# Editing a minibinder against a MazG domain protein

The target is the NTP pyrophosphohydrolase MazG putative catalytic core domain-containing protein from Actinomycetes.

Target sequence: MTDQWQTLASLVDWLNRSNGTSDHETAIRVMKVGEEFGEAVAAYVGMTGQNPRKGITHSAEDVAGELVDVAVTALVALHSFTRDPRGTFEAKLARIADRVATAEKSP

Starting binder sequence: SSREFILKELAKIQKWVDLRRDLEENDSEEAKIIREVLKEGIDFQVSMVEYILKSSGKYTEEDKKILEDFLKENGFQ

In silico complex, binder last:
Amino acid sequence: MTDQWQTLASLVDWLNRSNGTSDHETAIRVMKVGEEFGEAVAAYVGMTGQNPRKGITHSAEDVAGELVDVAVTALVALHSFTRDPRGTFEAKLARIADRVATAEKSP
Amino acid sequence: SSREFILKELAKIQKWVDLRRDLEENDSEEAKIIREVLKEGIDFQVSMVEYILKSSGKYTEEDKKILEDFLKENGFQ
Repeated sequence: MTDQWQTLASLVDWLNRSNGTSDHETAIRVMKVGEEFGEAVAAYVGMTGQNPRKGITHSAEDVAGELVDVAVTALVALHSFTRDPRGTFEAKLARIADRVATAEKSP
Repeated sequence: SSREFILKELAKIQKWVDLRRDLEENDSEEAKIIREVLKEGIDFQVSMVEYILKSSGKYTEEDKKILEDFLKENGFQ
């Protein structure tokens, strides 16, 4: 079983071969996170029927898929800003968990 | 070209603009929050389009006017 970080690195390698690694390409990868965010919002609105002109047009599965797209595009973009994307992610997650634990002890 | 890139990206952003406009008829607090979230997302995406063009050295006064007109027409000035 290929771990998820090896899969992500392979996707990034493919993108690098296809599009290069210029500052321009890096900016595009960051912009794509925003694109997927917009799709996630649209899917959520569609699932909850909040658009009165269209009603219910999406499922919870659609929302989950768009959220995964947000996460994957963010992790792809992350590779442009660190030589150790996994370590960067794990360290940040640990810091977030510590902040939550501290907040619970000191109300 | 820079013009083609701008128009392609603005067409994608237009979907969110249209959604935000459609939500104006929904007075719920959730819809109001979503409209503000969409506004911030639209502003961010337009800003990134501008940044990408500036960094490429291909950003013209005509390109700038296109982006400014888009924001103005949709109430983001």

Every structure and every change in binding described here is a computed prediction, not a measurement.

## Design 1: E30F

Is E30F worth making in the starting binder?

Result: Probably not; binding is predicted to fall. The binder's E30, on helix 2, hydrogen-bonds to target Y44 and Q50 and rests against Q50. A phenylalanine side chain cannot make those bonds, which may explain the loss, although the variant cannot be placed reliably enough to read its contacts. The starting binder remains the running best.

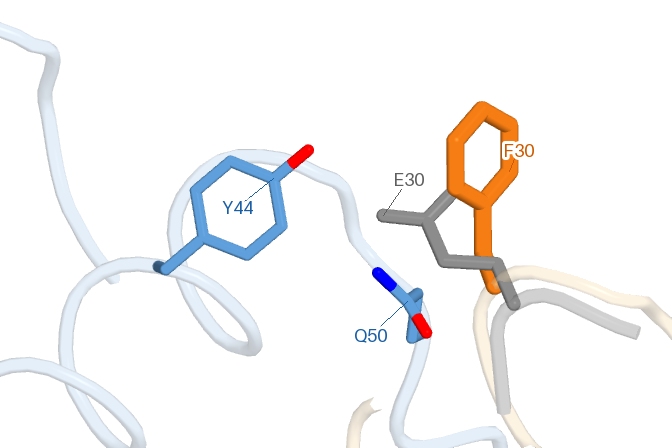
E30F overlaid on the earlier design's pose, with the old side chain gray, the new one orange and target Y44 and Q50 blue. Only one of the repeated predictions is pictured each time, with dashes for its possible hydrogen bonds; some don't hold up in repeat predictions, and the text doesn't count them.

## Design 2: E9R and W16Q

Could E9R and W16Q together give the binder a tighter hold on the target?

Result: Yes, a much tighter hold is predicted. On helix 1, the binder's E9 touches target M31 but puts a negative charge near target E35. R9 keeps the M31 contact, lies against E35 and forms a salt bridge with it. Further along, binder W16 touches target E35 and G38, while the smaller Q16 meets only G38.

Elsewhere, binder F5 gains contact with target I28, and binder F44 with target V30 and M31. The binder loses K12's salt bridge to target E35, Q45's hydrogen bond to the target M31 backbone, and I52's contact with target H24. Turning repulsion into attraction is a plausible source of the gain, but neither edit is tested alone. Both enter the running best.

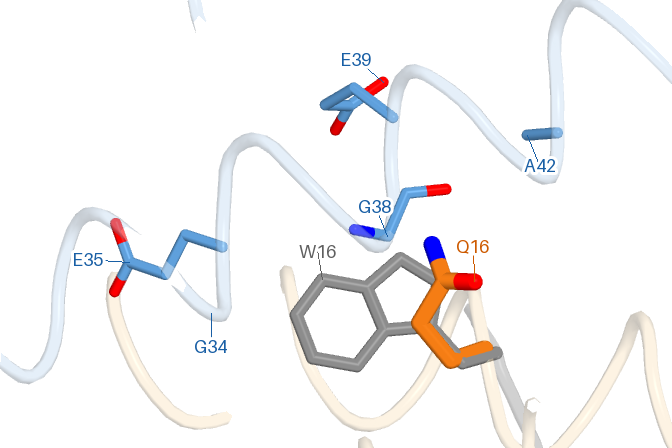
W16Q beside target G34, E35, G38, E39 and A42.

## Design 3: F44R

Would F44R tighten or loosen the grip on the target?

Result: Loosen it, according to the prediction. The binder's F44, on helix 2, lies against target V30, M31 and G34. R44 finds no lasting contact, and binder Y51 loses touch with target A27. This nonpolar patch seems to suit a phenyl ring better than a flexible, charged chain. The running best keeps F44.

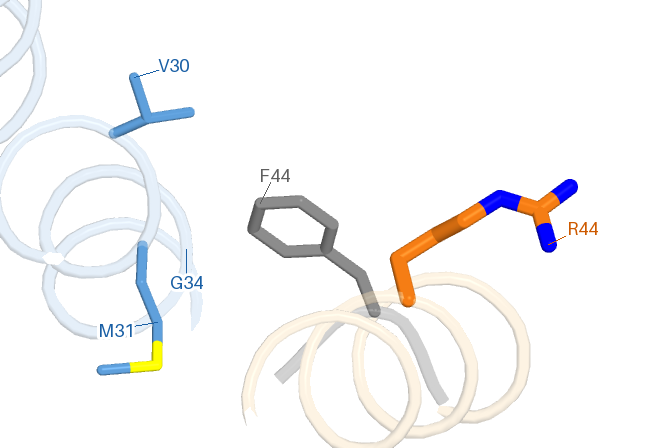
F44R with target V30, M31 and G34.

## Design 4: Q45L

Does Q45L raise, lower or preserve binding to the target?

Result: It raises predicted binding. On helix 2, binder Q45 touches only target G34, whereas L45 also reaches M31 and E35. Glycine has no side chain and leaves room on the target helix, and leucine probably fills that space with nonpolar surface better than a polar amide can. L45 joins the running best.

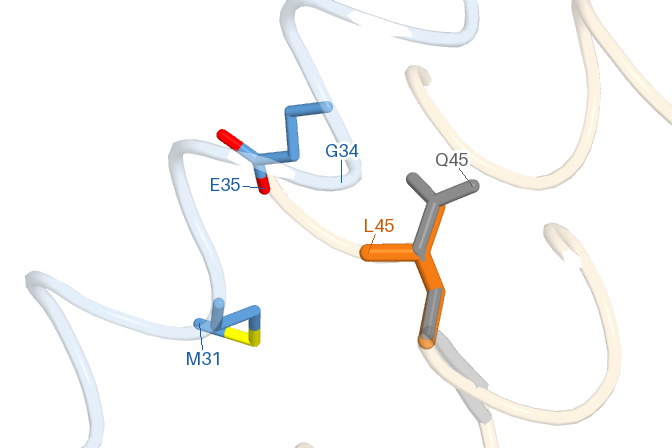
Q45L with target M31, G34 and E35.

## Design 5: I52L

Does I52L weaken or strengthen binding to the target?

Result: Neither; predicted binding is about steady. Late in helix 2, binder I52 contacts target A27, I28 and M31. L52 trades A27 for target H24, while binder S56 loses its own contact with H24. These equally sized hydrophobic side chains appear to cover the area comparably well. The running best keeps I52.

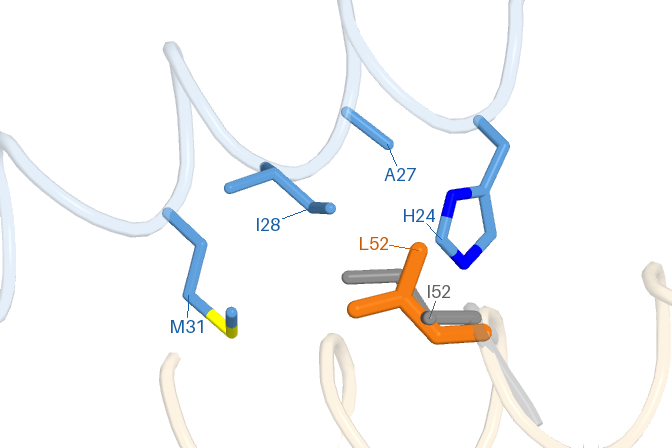
I52L among target H24, A27, I28 and M31.

## Design 6: L45G

Is L45G harmful or helpful to the complex with the target?

Result: It is predicted to be very harmful. Binder L45 covers target M31, G34 and E35, but G45 only grazes M31. Binder I34 gains a contact with target Y44, evidently too little to compensate. Removing the side chain likely leaves a gap, and glycine may also destabilize helix 2. L45 stays.

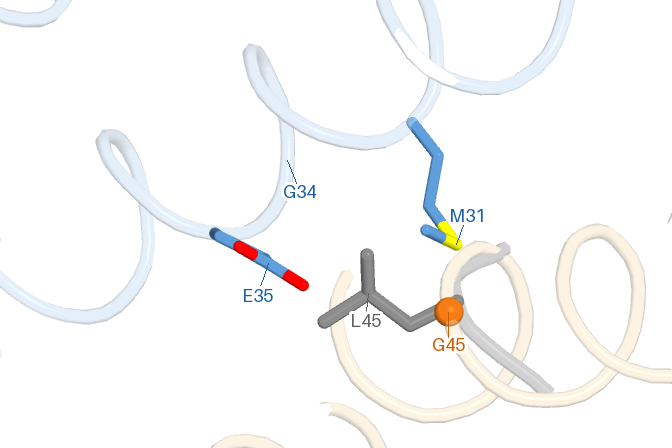
L45G opposite target M31, G34 and E35.

## Design 7: L23G

Is L23G a worthwhile edit for the binder?

Result: Probably not; binding is predicted to fall sharply. Near the end of helix 1, binder L23 sits against target V45 and Q50, while G23 makes no stable contact. Neighboring D22 loses its hydrogen bond to target N51 and its packing against N51 and R53, though binder Q16 gains a hydrogen bond to the target G38 backbone. Lost nonpolar bulk and a more flexible helix could both contribute. The running best keeps L23.

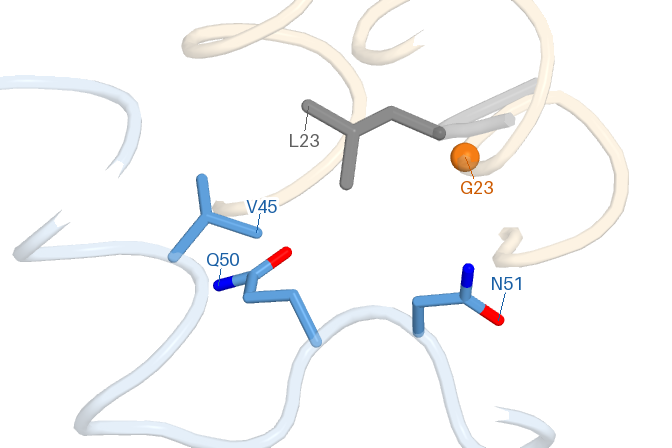
L23G near target V45, Q50 and N51.

## Design 8: V49L

Could V49L give the binder a firmer hold on the target?

Result: Yes, a firmer hold is expected. Binder V49, on helix 2, only brushes target M31. Leucine is a carbon longer and settles against that methionine, so better hydrophobic packing is a likely explanation. Farther away, binder L19 gains contact with target N51, and binder I34 with target Y44. L49 is carried forward.

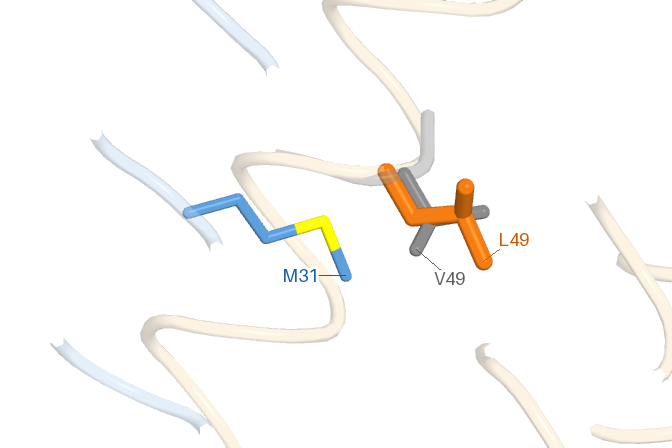
V49L beside target M31.

## Design 9: L23T and Y59H

Would L23T with Y59H tighten or loosen the grip?

Result: The modelled grip loosens. Binder T23 keeps the contact with target Q50 but exchanges V45 for N51. In the loop after helix 2, binder Y59 both hydrogen-bonds to and leans on target H24; H59 keeps only the bond. Binder L19 shifts from target N51 to V41, and binder D22 loses its bond and packing with N51. Either smaller side chain could cost useful packing, and their effects cannot be separated. Neither edit is kept.

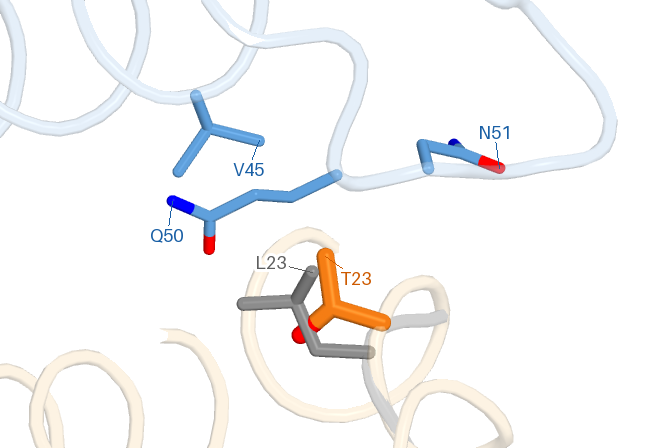
L23T with target V45, Q50 and N51.

## Design 10: L19F and I52V

Do L19F and I52V raise, lower or preserve binding?

Result: They lower predicted binding greatly. On helix 1, binder L19 touches target A42, V45 and N51; the bulkier F19 loses N51. Shortening binder I52 to valine keeps target A27 but gives up I28 and M31. Binder K15 also stops packing against target E39, and binder D22 loses its bond and packing with N51. An awkward ring, reduced hydrophobic coverage or both may be responsible. The running best is unchanged.

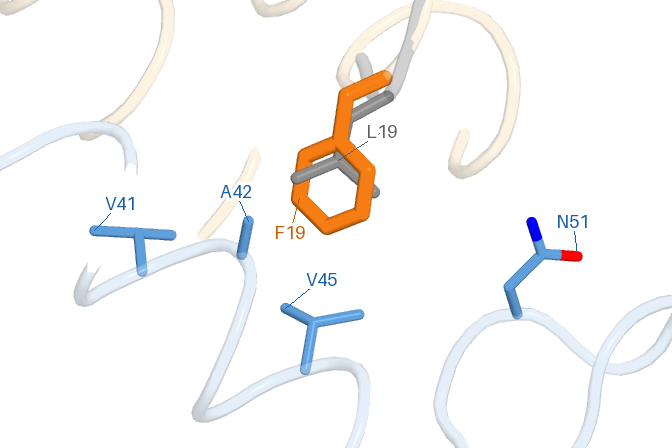
L19F among target V41, A42, V45 and N51.

## Design 11: K15D and L49I

Do K15D and L49I weaken or strengthen binding?

Result: They are predicted to weaken it substantially. Binder K15, on helix 1, lies against target E39 and forms a salt bridge with it. D15 has no persistent contact, although binder K12 picks up a bridge to E39. Binder I49 still touches target M31, as L49 does. Reversing a charge near an acidic residue is the more visible suspect, but isoleucine's different branching may matter too. Both edits are dropped.

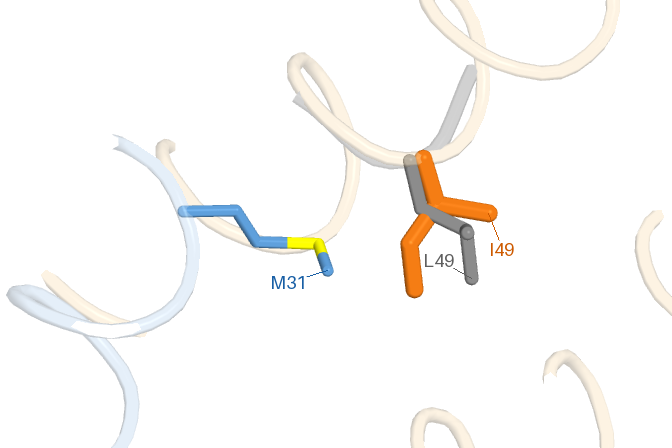
L49I next to target M31.

## Design 12: Q16E

Is Q16E harmful or helpful to the complex?

Result: Neither; the prediction is roughly neutral. Binder Q16 and E16 have similar shapes, and both rest on target G38. The added charge seems tolerated at this spot, despite the acidic residues along the target helix. The running best keeps Q16.

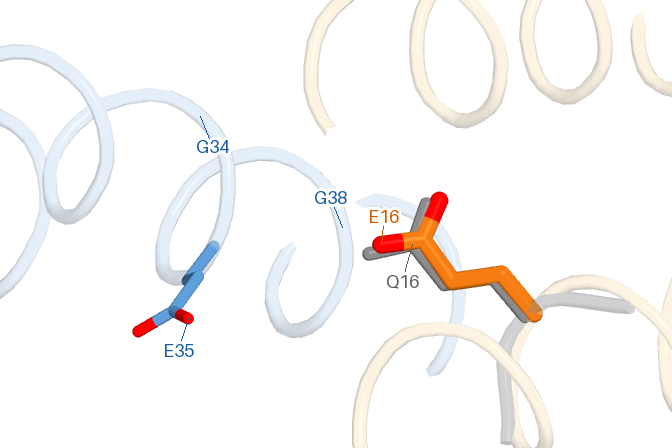
Q16E with target G34, E35 and G38.

## Design 13: L23I

Is it worth putting L23I into the binder?

Result: Not for binding; little change is expected. Binder I23 touches target Q50 and N51 in place of V45 and Q50. Binder L19 trades target N51 for V41, binder I34 gains Q50, and binder D22 loses its bond and packing with N51.

Much the same rearrangement appears in design 9, so those lost contacts alone do not explain that decline. Taken with the glycine variant, this suggests that nonpolar bulk at position 23 matters more than its exact partners. L23 stays.

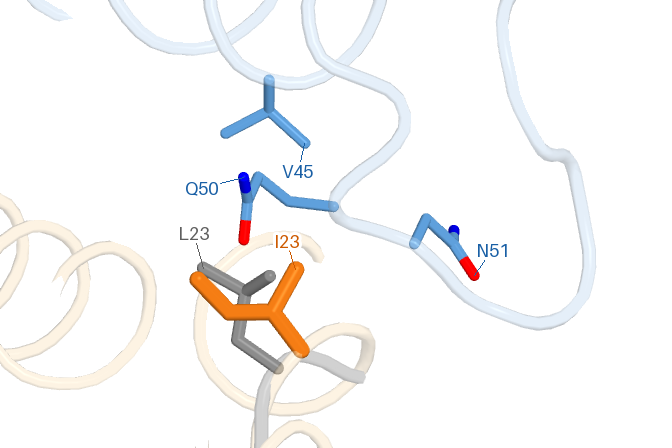
L23I beside target V45, Q50 and N51.

## Design 14: L38Y and L49I

Could L38Y and L49I give the binder a tighter hold?

Result: No, a far looser hold is predicted. On helix 2, binder L38 contacts target V41, and binder L49 contacts target M31. The variant's placement is too uncertain to describe new contacts. Tyrosine may be too large for the space by V41, but L49I also appears in design 11, another large loss, and is never tested alone. Neither edit is carried forward.

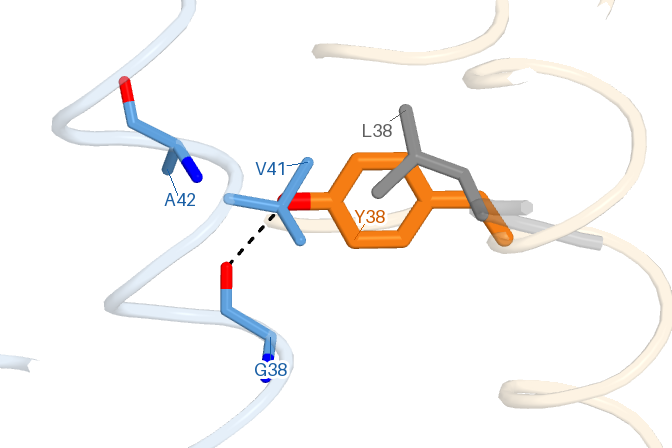
L38Y with target G38, V41 and A42.

## Design 15: S56E

Would S56E tighten or loosen the grip on the target?

Result: Likely neither; the computed grip is similar. Binder S56, in the loop after helix 2, touches target H24. E56 makes no consistent contact, but adjacent S55 meets H24 instead. Binder E30 loses its hydrogen bonds to target Y44 and Q50, and binder L19 loses target N51. The contacts do not explain why these losses cost so little. S56 stays.

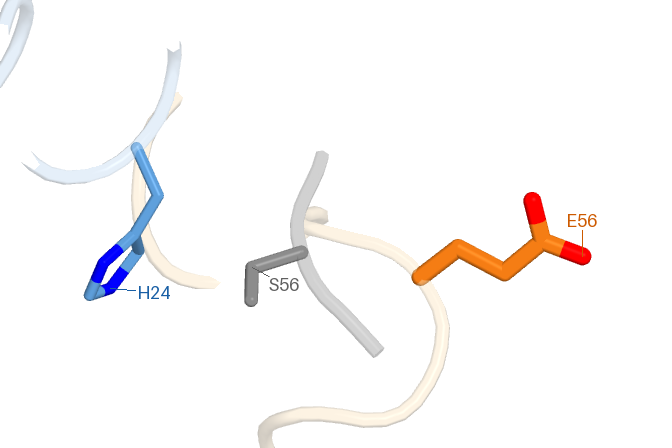
S56E near target H24.

## Design 16: F44W

Does F44W raise, lower or preserve binding?

Result: It is expected to lower it. In the running best, binder F44 rests on target M31 and G34, whereas W44 fails to settle against the target. Arginine also loses contact here, which suggests that the site needs a particular size and shape as well as nonpolar character. F44 is retained.

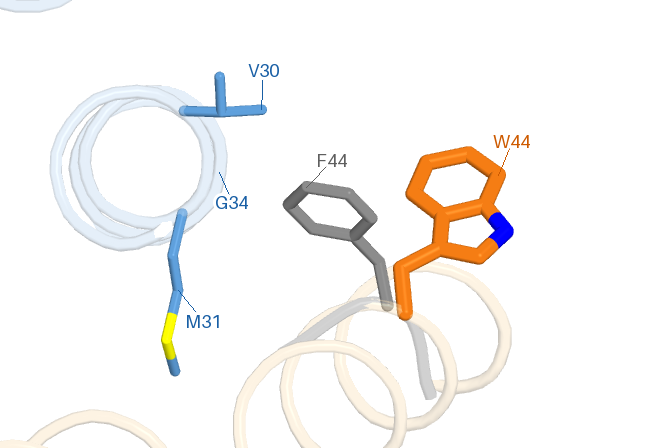
F44W opposite target V30, M31 and G34.

## Design 17: E25D

Does E25D weaken or strengthen binding?

Result: Neither; modelled binding holds about level. At the end of helix 1, binder E25 forms a salt bridge with target R53, and the shorter D25 does too. Binder L19 loses contact with target N51 at no evident cost. The flexible arginine can probably accommodate either acid. The running best keeps E25.

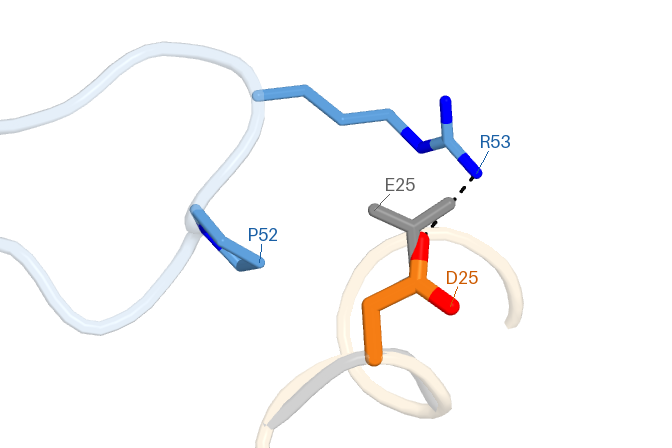
E25D with target P52 and R53.

## Design 18: K12S and E25D

Are K12S and E25D together harmful or helpful to the complex?

Result: Neither; they are predicted to be roughly neutral. On helix 1, binder S12 touches target E35 as K12 does, and binder D25 preserves the bridge to target R53. K12 has no salt bridge to the target in the running best, which may be why its charge is dispensable. Neither edit is adopted.

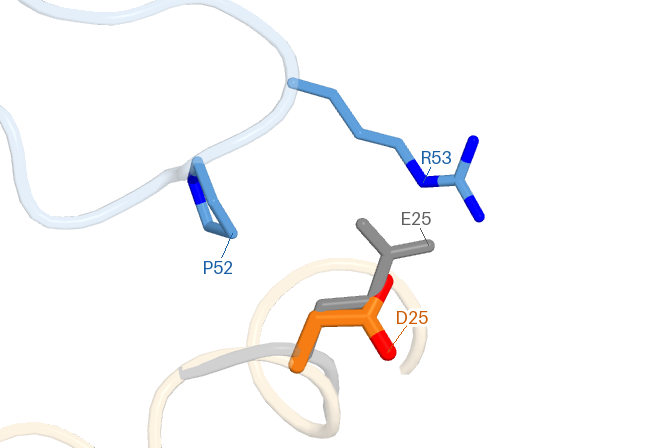
E25D, from the paired edit, beside target P52 and R53.

## The overall best design

The best binder is design 8, which carries E9R, W16Q, Q45L and V49L. It is predicted to bind far better than the start, and its interface is modelled with confidence.

Final sequence: SSREFILKRLAKIQKQVDLRRDLEENDSEEAKIIREVLKEGIDFLVSMLEYILKSSGKYTEEDKKILEDFLKENGFQ

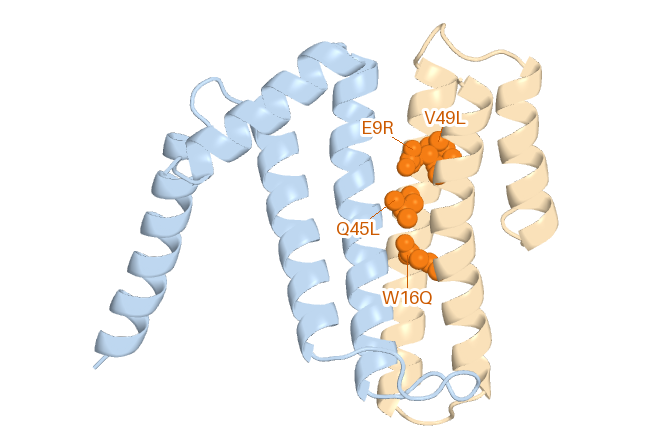
The whole final complex, with the target pale blue, the binder pale orange and side chains that differ from the start as orange spheres.

## What this target wants from a binder

The predictions favor well-fitted hydrophobic side chains on binder helix 2, gathered around target M31 and G34. Leucines at binder positions 45 and 49 each help as single edits, phenylalanine outperforms arginine and tryptophan at 44, and either isoleucine or leucine serves at 52.

On helix 1, they favor positive charges, R9 and K15, facing target E35 and E39, though that evidence comes from paired edits. Near the target loop from Q50 to R53, they favor leucine or isoleucine at binder position 23 and glutamate over phenylalanine at 30. Either acid works at binder position 25, while 12, 16 and 56 tolerate the edits S12, E16 and E56.

The predictions argue against glycine at binder positions 23 and 45, and against charge or extra bulk at 44. They also suggest caution with aromatic rings at 19 and 38, an acid at 15, isoleucine at 49, and smaller side chains at 52 and 59, although each of these is seen only alongside another edit.